# A minibinder for the strands and tail of GldH

A phenylalanine ends the chain of the target, the Bacteroidota gliding motility lipoprotein GldH, and marks one side of a site built largely from strands. The binder has 68 residues. All structures and binding outcomes here are computed, and none is measured.

Target sequence: MRSLLTACVILLLFACDTSRVYDKNVQIKNAEWLYDEPLSFSITIQDTTDSYNMFINVRHSDMYAYNNLLMQMQTVFPDNTIQNDNIEVVLSEKGGEWTGNCIDNVCYNSVLIRSAFTFPEPGNYTFILSQNMRINPITEIMDVGVKIEKFDF

Starting binder: QRFVLSLGELVFLLRRRGIPARSFYGGTVEVRGVTFRPEDIFDDDARYPDEEAFYADVIRRVLARLAQ

The two are predicted to dock like this:
Amino acid sequence: MRSLLTACVILLLFACDTSRVYDKNVQIKNAEWLYDEPLSFSITIQDTTDSYNMFINVRHSDMYAYNNLLMQMQTVFPDNTIQNDNIEVVLSEKGGEWTGNCIDNVCYNSVLIRSAFTFPEPGNYTFILSQNMRINPITEIMDVGVKIEKFDF
Amino acid sequence: QRFVLSLGELVFLLRRRGIPARSFYGGTVEVRGVTFRPEDIFDDDARYPDEEAFYADVIRRVLARLAQ
């Protein structure tokens, strides 16, 4: 019994997955994303030596009208400086086939937008995402998220 | 053909050549302790036959600036 308990504790220690630093998703009310409904994602970073990948998660219905999703991402750095970036997520291929994993009428995407980067400073980072499709609201976007995981060269 | 610079890919390729490099979230790359912005090492108007040729030229520009 004690040997099994010791083995279980050791297995639990080895089962800890530290590669995924952050994975948060926000539901879009009624799947209608308004210009004035920015989505906020905050993370506290301690490590400035490892490399990471950043993904945008998108869950959308098969009735989504476009082949892409244009967004603006505002980053608030630990020193409160602000950087704005335009983000494009491609959701369908040339033939109109959805790029995501689709089950029934819903497709899920996790799209790499930044690769192999280091955080320049420790502290709080806030990512603020807004839709930028020139149509307001856009419909059939159900969830939007940010995923950050450790990248090993 | 035109290409878009990925700092992550650049860092990967530099490290494979044994050249110390890292990119920062804010959009800069450090190579052998020297920081570069994309506009210092990337010509948006240049055309290349493939991605390999594109990154070979970017790396050439980085190394040339390090030699100054």
């Amino acid at each position: 019994m004690r040997s099994l308990l010791t083995a279980c504790v050791i297995l639990l220690l080895f089962a800890c997955d530290t590669s995924r630093v952050y994975d948060k998703n926000v539901q879009i009310k009624n799947a209608e994303w308004l210009y004035d409904e920015p989505l906020s994602f905050s993370i506290t970073i301690q490590d400035t030596t490892d490399s990471y990948n950043m993904f945008i998660n998108v869950r959308h219905s098969d009735m989504y009208a476009y082949n892409n999703l244009l967004m603006q991402m505002q980053t608030v750095f630990p020193d409160n400086t602000i950087q704005n970036d335009n983000i494009e997520v491609v959701l369908s291929e040339k033939g109109g086939e959805w790029t995501g994993n689709c089950i029934d009428n819903v497709c899920y995407n996790s799209v790499l937008i930044r690769s192999a980067f280091t955080f320049p400073e420790p502290g709080n980072y806030t990512f603020i995402l807004s839709q930028n499709m020139r149509i307001n609201p856009i419909t059939e976007i159900m969830d939007v998220g940010v995923k950050i995981e450790k990248f090993d060269f | 053909q035109r290409f878009v610079l990925s700092l992550g890919e650049l860092v990967f390729l530099l490290r494979r050549r044994g050249i110390p490099a890292r990119s920062f979230y804010g959009g800069t790359v450090e190579v052998r302790g020297v920081t570069f912005r994309p506009e210092d090492i990337f010509d948006d108007d240049a055309r290349y036959p493939d991605e390999e040729a594109f990154y070979a030229d970017v790396i050439r520009r980085v190394l040339a600036r390090l030699a100054q």

The starting binder is the first working design. Val11, Phe12 and Arg15 on its first helix rest against the target's terminal Phe153. Its Ser23 and Phe24 run alongside the target strand carrying Thr118, followed by Tyr25 in a loop.

## The binder's loop and its surroundings

Problem 1. Changing binder glutamate 9 to alanine and tyrosine 25 to arginine leaves binding about equal. True or false?

Solution. False: predicted binding is far worse, with no reliable pose. Glu9 only grazes target Ser115, whereas Tyr25 lies against Phe77, Phe117 and Phe127 and hydrogen-bonds to Thr75. A charge among those rings is the likelier cause, though this trial cannot separate the changes.

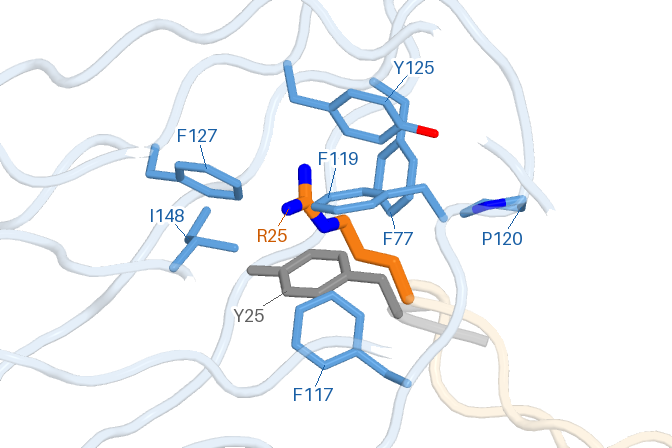
Tyrosine 25 to arginine, overlaid on the earlier pose near target Phe77, Phe117 and Phe127, with the old side chain gray, the new one orange and target residues blue. Here and below, any dashes link polar atoms that lie close in one sampled model; the text follows the consensus of the predictions, so the two can differ.

Problem 2. Would I regret ordering tyrosine 25 to aspartate?

Solution. Probably: predicted binding falls sharply, and the binder has no dependable placement. Aspartate is too short to replace the ring, and burying its charge among the target's phenylalanines would mean shedding water with little in return.

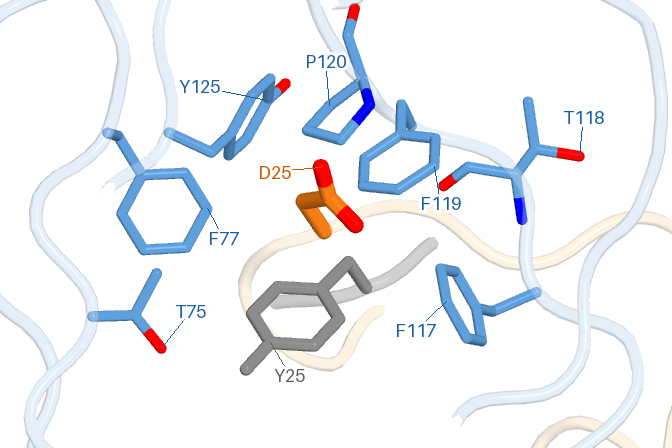
Tyrosine 25 to aspartate, overlaid on the earlier pose near target Thr75, Phe77 and Phe117.

## The first helix and the strand

Problem 3. Could serine 6 to methionine with glycine 8 to lysine boost affinity?

Solution. No, predicted binding stays about level. Met6 gives up serine's faint touch on target Ser115. Where glycine barely reaches the target, Lys8 lies against Ser115, Ala116 and Phe151. Binder Val4 also meets Ile113 and Arg114, and Arg22 hydrogen-bonds to the Thr48 backbone. These added contacts bring no evident benefit, so the working design stays.

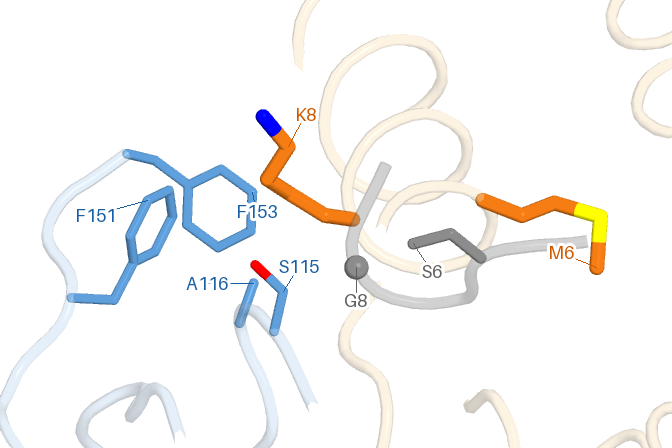
Serine 6 to methionine and glycine 8 to lysine, with target Ser115, Ala116 and Phe151.

Problem 4. Is arginine 22 to glycine with phenylalanine 24 to valine likely to harm binding?

Solution. Yes, the predicted loss is large, and no convincing pose remains. Arg22 only brushes target Thr48 and Thr118, while Phe24 covers Thr118 and Pro120. Glycine may loosen the binder's strand, or valine may cover too little surface; either change could be responsible.

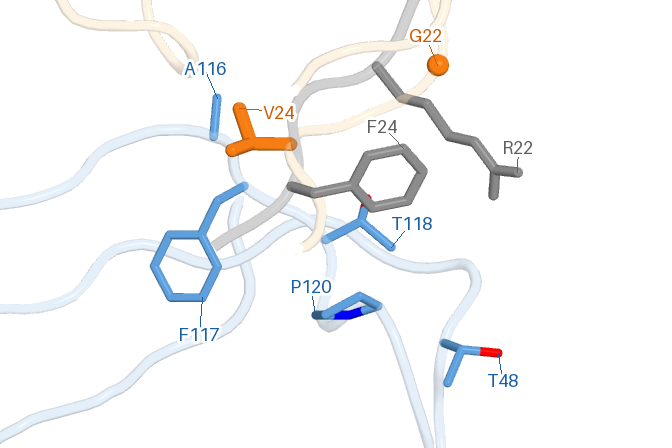
Arginine 22 to glycine and phenylalanine 24 to valine, overlaid on the earlier pose near target Thr48, Thr118 and Pro120.

Problem 5. What is the net effect of phenylalanine 12 to isoleucine?

Solution. A net gain in predicted binding. On the binder's helix, Phe12 contacts only target Phe153, while Ile12 reaches Ala116 and Phe151 as well. The compact, branched side chain seems to fit this hydrophobic corner better than a flat ring. Ile12 enters the working design.

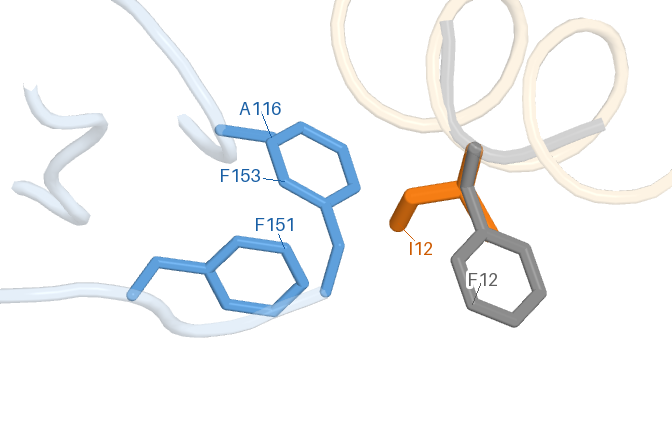
Phenylalanine 12 to isoleucine, with target Ala116, Phe151 and Phe153.

Problem 6. The serine 23 to alanine variant and the working design bind about equally. True or false?

Solution. True, as predicted. Both residues hydrogen-bond to target Thr118 backbone to backbone, which needs no hydroxyl. Binder Tyr25 loses a contact it has in the working design, with target Arg114, at no apparent cost. Ser23 stays for now.

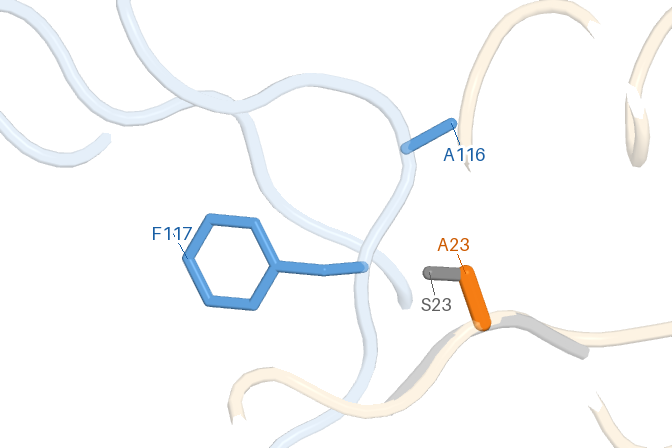
Serine 23 to alanine, with target Ala116 and Phe117.

Problem 7. Would I regret ordering phenylalanine 24 to isoleucine?

Solution. Not really: predicted binding hardly moves. Ile24 keeps target Pro120 but releases Thr118, and Tyr25 loses Arg114. Perhaps in compensation, binder Arg22 and the Ser23 backbone gain hydrogen bonds to Thr118, and Ser23 meets Phe117. A ring appears optional here, though Phe24 is retained.

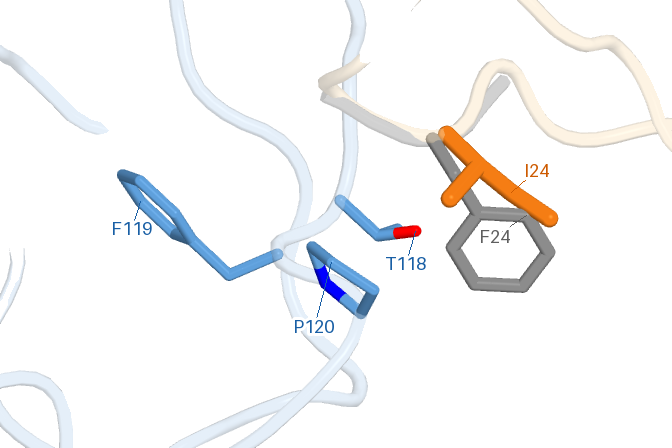
Phenylalanine 24 to isoleucine, with target Thr118, Phe119 and Pro120.

## The loop and neighbouring positions

Problem 8. Could tyrosine 25 to leucine boost affinity?

Solution. No, predicted binding is about the same. Leucine loses target Thr75, hydrogen bond included, but keeps Phe77, Arg114, Phe117, Phe127 and the backbone bond to Thr118. It adds Phe119 and Tyr125. This suggests that the pocket values hydrophobic bulk more than a ring or hydroxyl. Tyr25 stays.

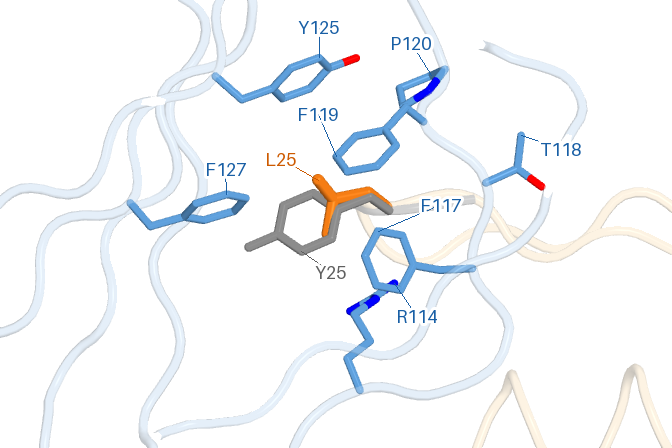
Tyrosine 25 to leucine, with target Phe117, Phe119, Tyr125 and Phe127.

Problem 9. Is arginine 15 to lysine with phenylalanine 24 to tyrosine likely to harm binding?

Solution. No, the pair is predicted to be neutral and is not adopted. Both changes are conservative: Lys15 still leans on target Phe153, and Tyr24 still covers Thr118 and Pro120. Elsewhere, binder Arg22 settles against Thr118, while Ile12 loses Ala116 and Tyr25 loses Arg114.

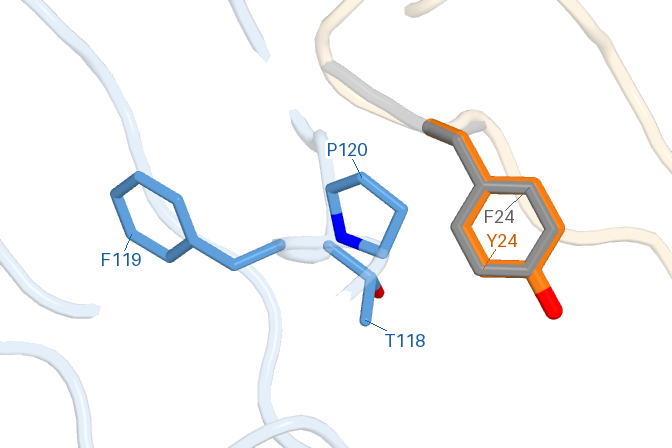
Phenylalanine 24 to tyrosine, with target Thr118, Phe119 and Pro120.

Problem 10. What is the net effect of serine 6 to glutamate with serine 23 to alanine?

Solution. Predicted binding improves, and both changes join the working design. Ala23 keeps the backbone bond to target Thr118, and Tyr25 now also reaches Met54. Ala23 alone is neutral in trial 6, which points to Glu6 or the combination. Yet Glu6, replacing a serine that grazes Ser115, makes no lasting target contact, so the contacts leave the gain largely unexplained.

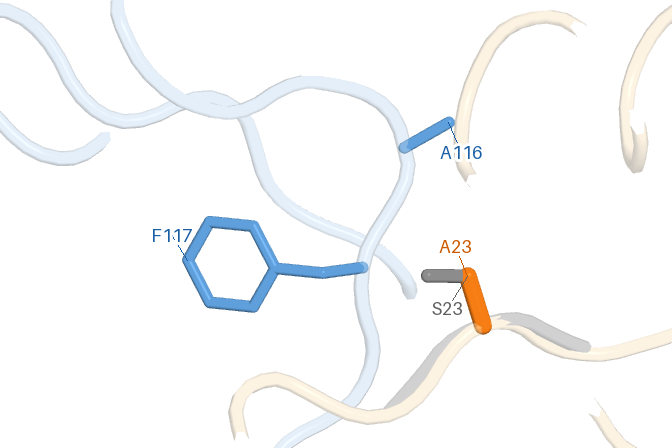
Serine 23 to alanine, with target Ala116 and Phe117.

Problem 11. Changing alanine 23 to valine and tyrosine 25 to lysine leaves binding about equal. True or false?

Solution. False: the variant is predicted to bind far worse and finds no trustworthy pose. Valine enlarges a residue paired with target Thr118, and lysine offers a charged tip to the hydrophobic pocket. Earlier results at position 25 cast suspicion on lysine, but this trial alone cannot decide.

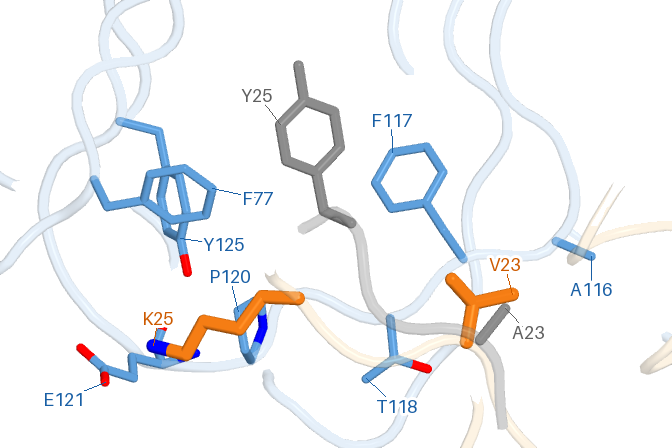
Alanine 23 to valine and tyrosine 25 to lysine, overlaid on the earlier pose near target Phe77, Phe117 and Thr118.

Problem 12. Would I regret ordering alanine 23 to valine alone?

Solution. Not really: predicted binding is essentially unchanged, and Ala23 stays. Valine, well suited to strands, preserves the backbone bond to target Thr118 and adds contact with Phe117. That makes Lys25 the probable cause of the loss in trial 11.

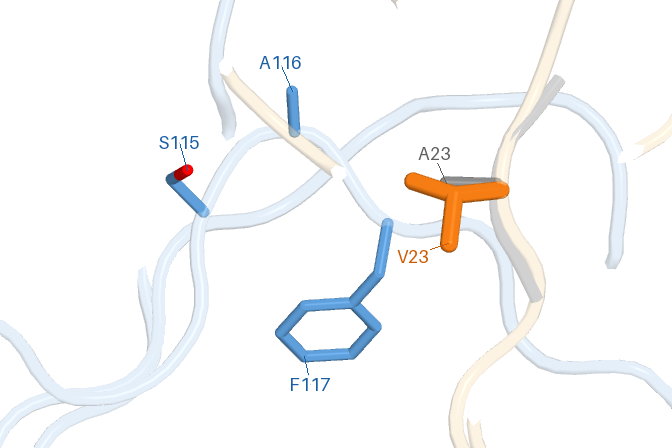
Alanine 23 to valine, with target Ser115, Ala116 and Phe117.

Problem 13. Could glutamate 9 to alanine with tyrosine 25 to arginine boost affinity in the present working design?

Solution. No, predicted binding drops steeply, again without a credible pose. Ile12, Glu6 and Ala23 do not rescue the pair from trial 1. Glu9 still scarcely meets target Ser115, so replacing the extensively packed Tyr25 remains the likelier explanation.

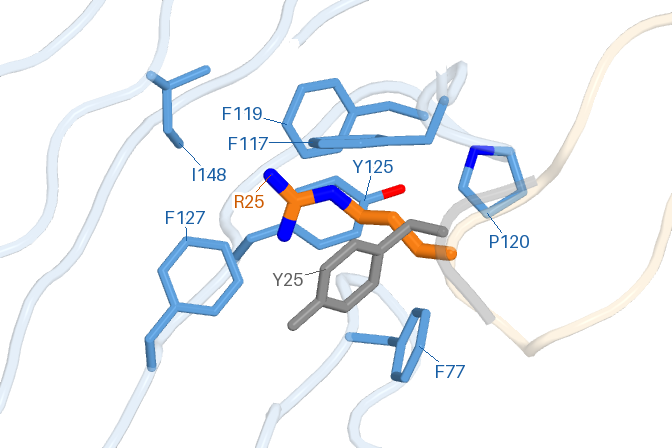
Tyrosine 25 to arginine, overlaid on the earlier pose near target Phe77, Phe117 and Phe127.

Problem 14. Is glycine 8 to alanine with phenylalanine 24 to glutamine likely to harm binding?

Solution. Yes, predicted binding is much worse, and the binder's placement becomes uncertain. Polar glutamine may cover target Thr118 and Pro120 poorly compared with phenylalanine, isoleucine or tyrosine. Alanine also adds a methyl group near Ser115 and Ala116, however, and neither change is tested alone.

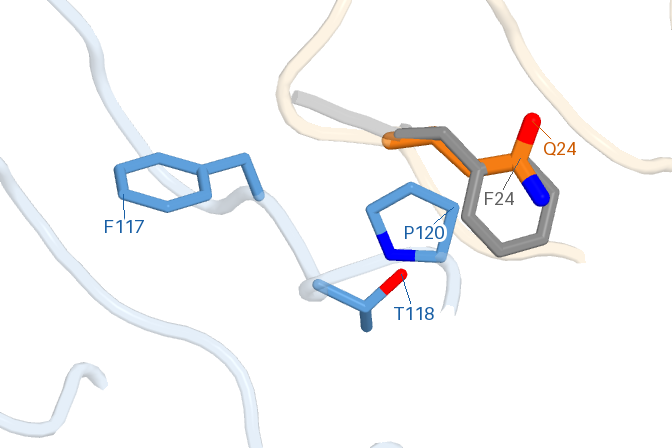
Phenylalanine 24 to glutamine, with target Phe117, Thr118 and Pro120.

Problem 15. What is the net effect of tyrosine 25 to alanine?

Solution. A large predicted loss, with no reliable pose. Alanine brings no charge, but its methyl group cannot span the target pocket of Met54, Phe77, Phe117 and Phe127. Since leucine is tolerated, the position appears to need size as well as hydrophobicity.

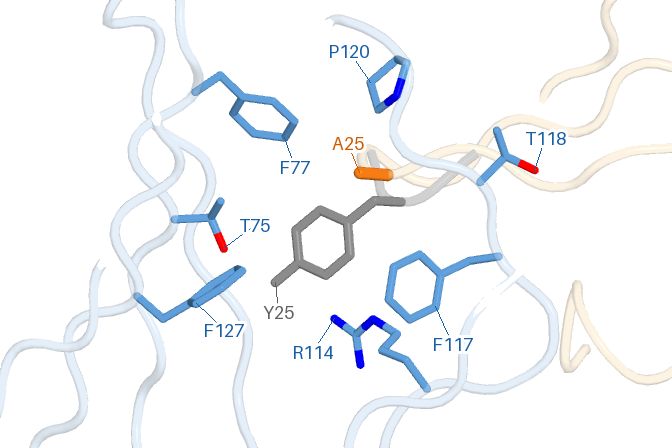
Tyrosine 25 to alanine, overlaid on the earlier pose near target Phe77, Phe117 and Phe127.

## The helix and the binder's periphery

Problem 16. The glycine 8 to arginine variant and the working design bind about equally. True or false?

Solution. False: the variant is predicted to bind worse. Arg8 reaches target Ala116 and Phe151, which glycine does not cover, and binder Ile12 loses exactly those partners. The two side chains seem to compete for space. Lys8 is tolerated in trial 3, but there it accompanies Met6 and Phe12, which does not use that patch.

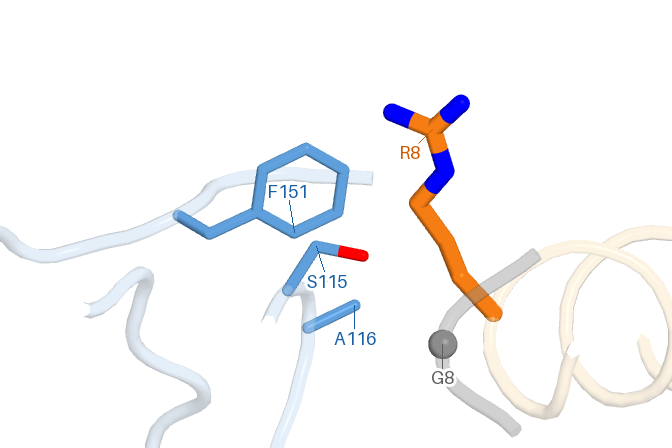
Glycine 8 to arginine, with target Ser115, Ala116 and Phe151.

Problem 17. Would I regret ordering glutamate 9 to arginine with arginine 47 to glutamate?

Solution. Not really: predicted binding holds about steady, and the working design stays. Binder position 9 skims target Ser115 with either charge, and loop position 47 has no persistent target contact in either form. Both probably face mostly water.

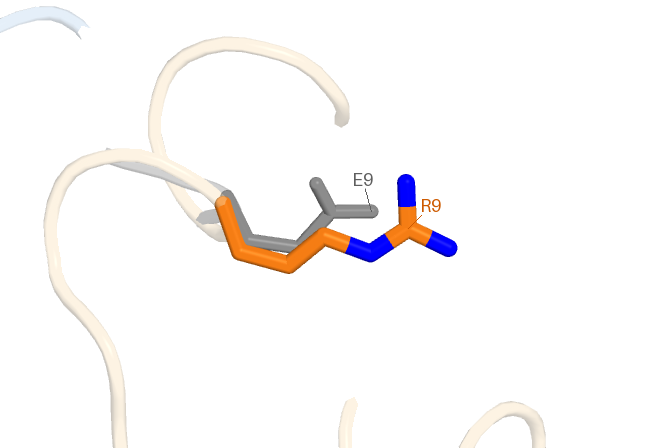
Glutamate 9 to arginine, with no target residue close enough to be drawn.

## The whole interface

The best design comes from trial 10 and carries serine 6 to glutamate, phenylalanine 12 to isoleucine and serine 23 to alanine. It is predicted to bind far better than the start, with a confidently modelled interface.

Final binder: QRFVLELGELVILLRRRGIPARAFYGGTVEVRGVTFRPEDIFDDDARYPDEEAFYADVIRRVLARLAQ

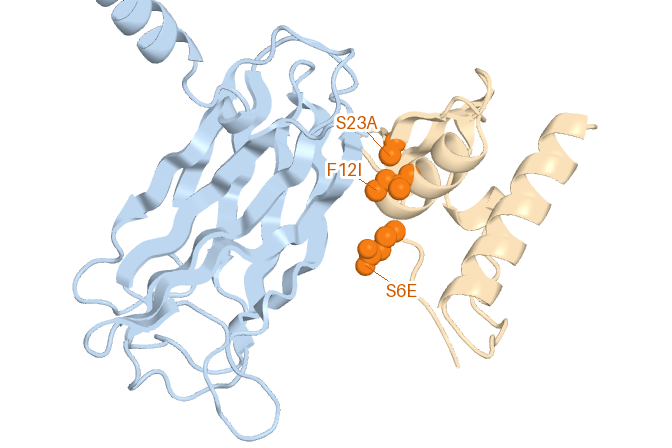
The final complex, with the target pale blue, the binder pale orange and side chains that differ from the start as orange spheres.

The predictions favor a large hydrophobic residue at binder position 25, tyrosine or leucine, set against target Phe77, Phe117 and Phe127. Position 23 pairs its backbone with Thr118 and accepts serine, alanine or valine. Position 24 covers Pro120 comparably with phenylalanine, tyrosine or isoleucine.

On the helix, they favor isoleucine over phenylalanine at position 12, against target Ala116, Phe151 and Phe153, while Val11 and a long side chain at 15 also rest on Phe153. Glu6 with Ala23 is worth keeping, although the reason is unclear.

The predictions argue against a charged or tiny residue at 25, and against arginine at 8 beside Ile12. Valine and glutamine at 24 and glycine at 22 also deserve caution, though each is seen only alongside another change.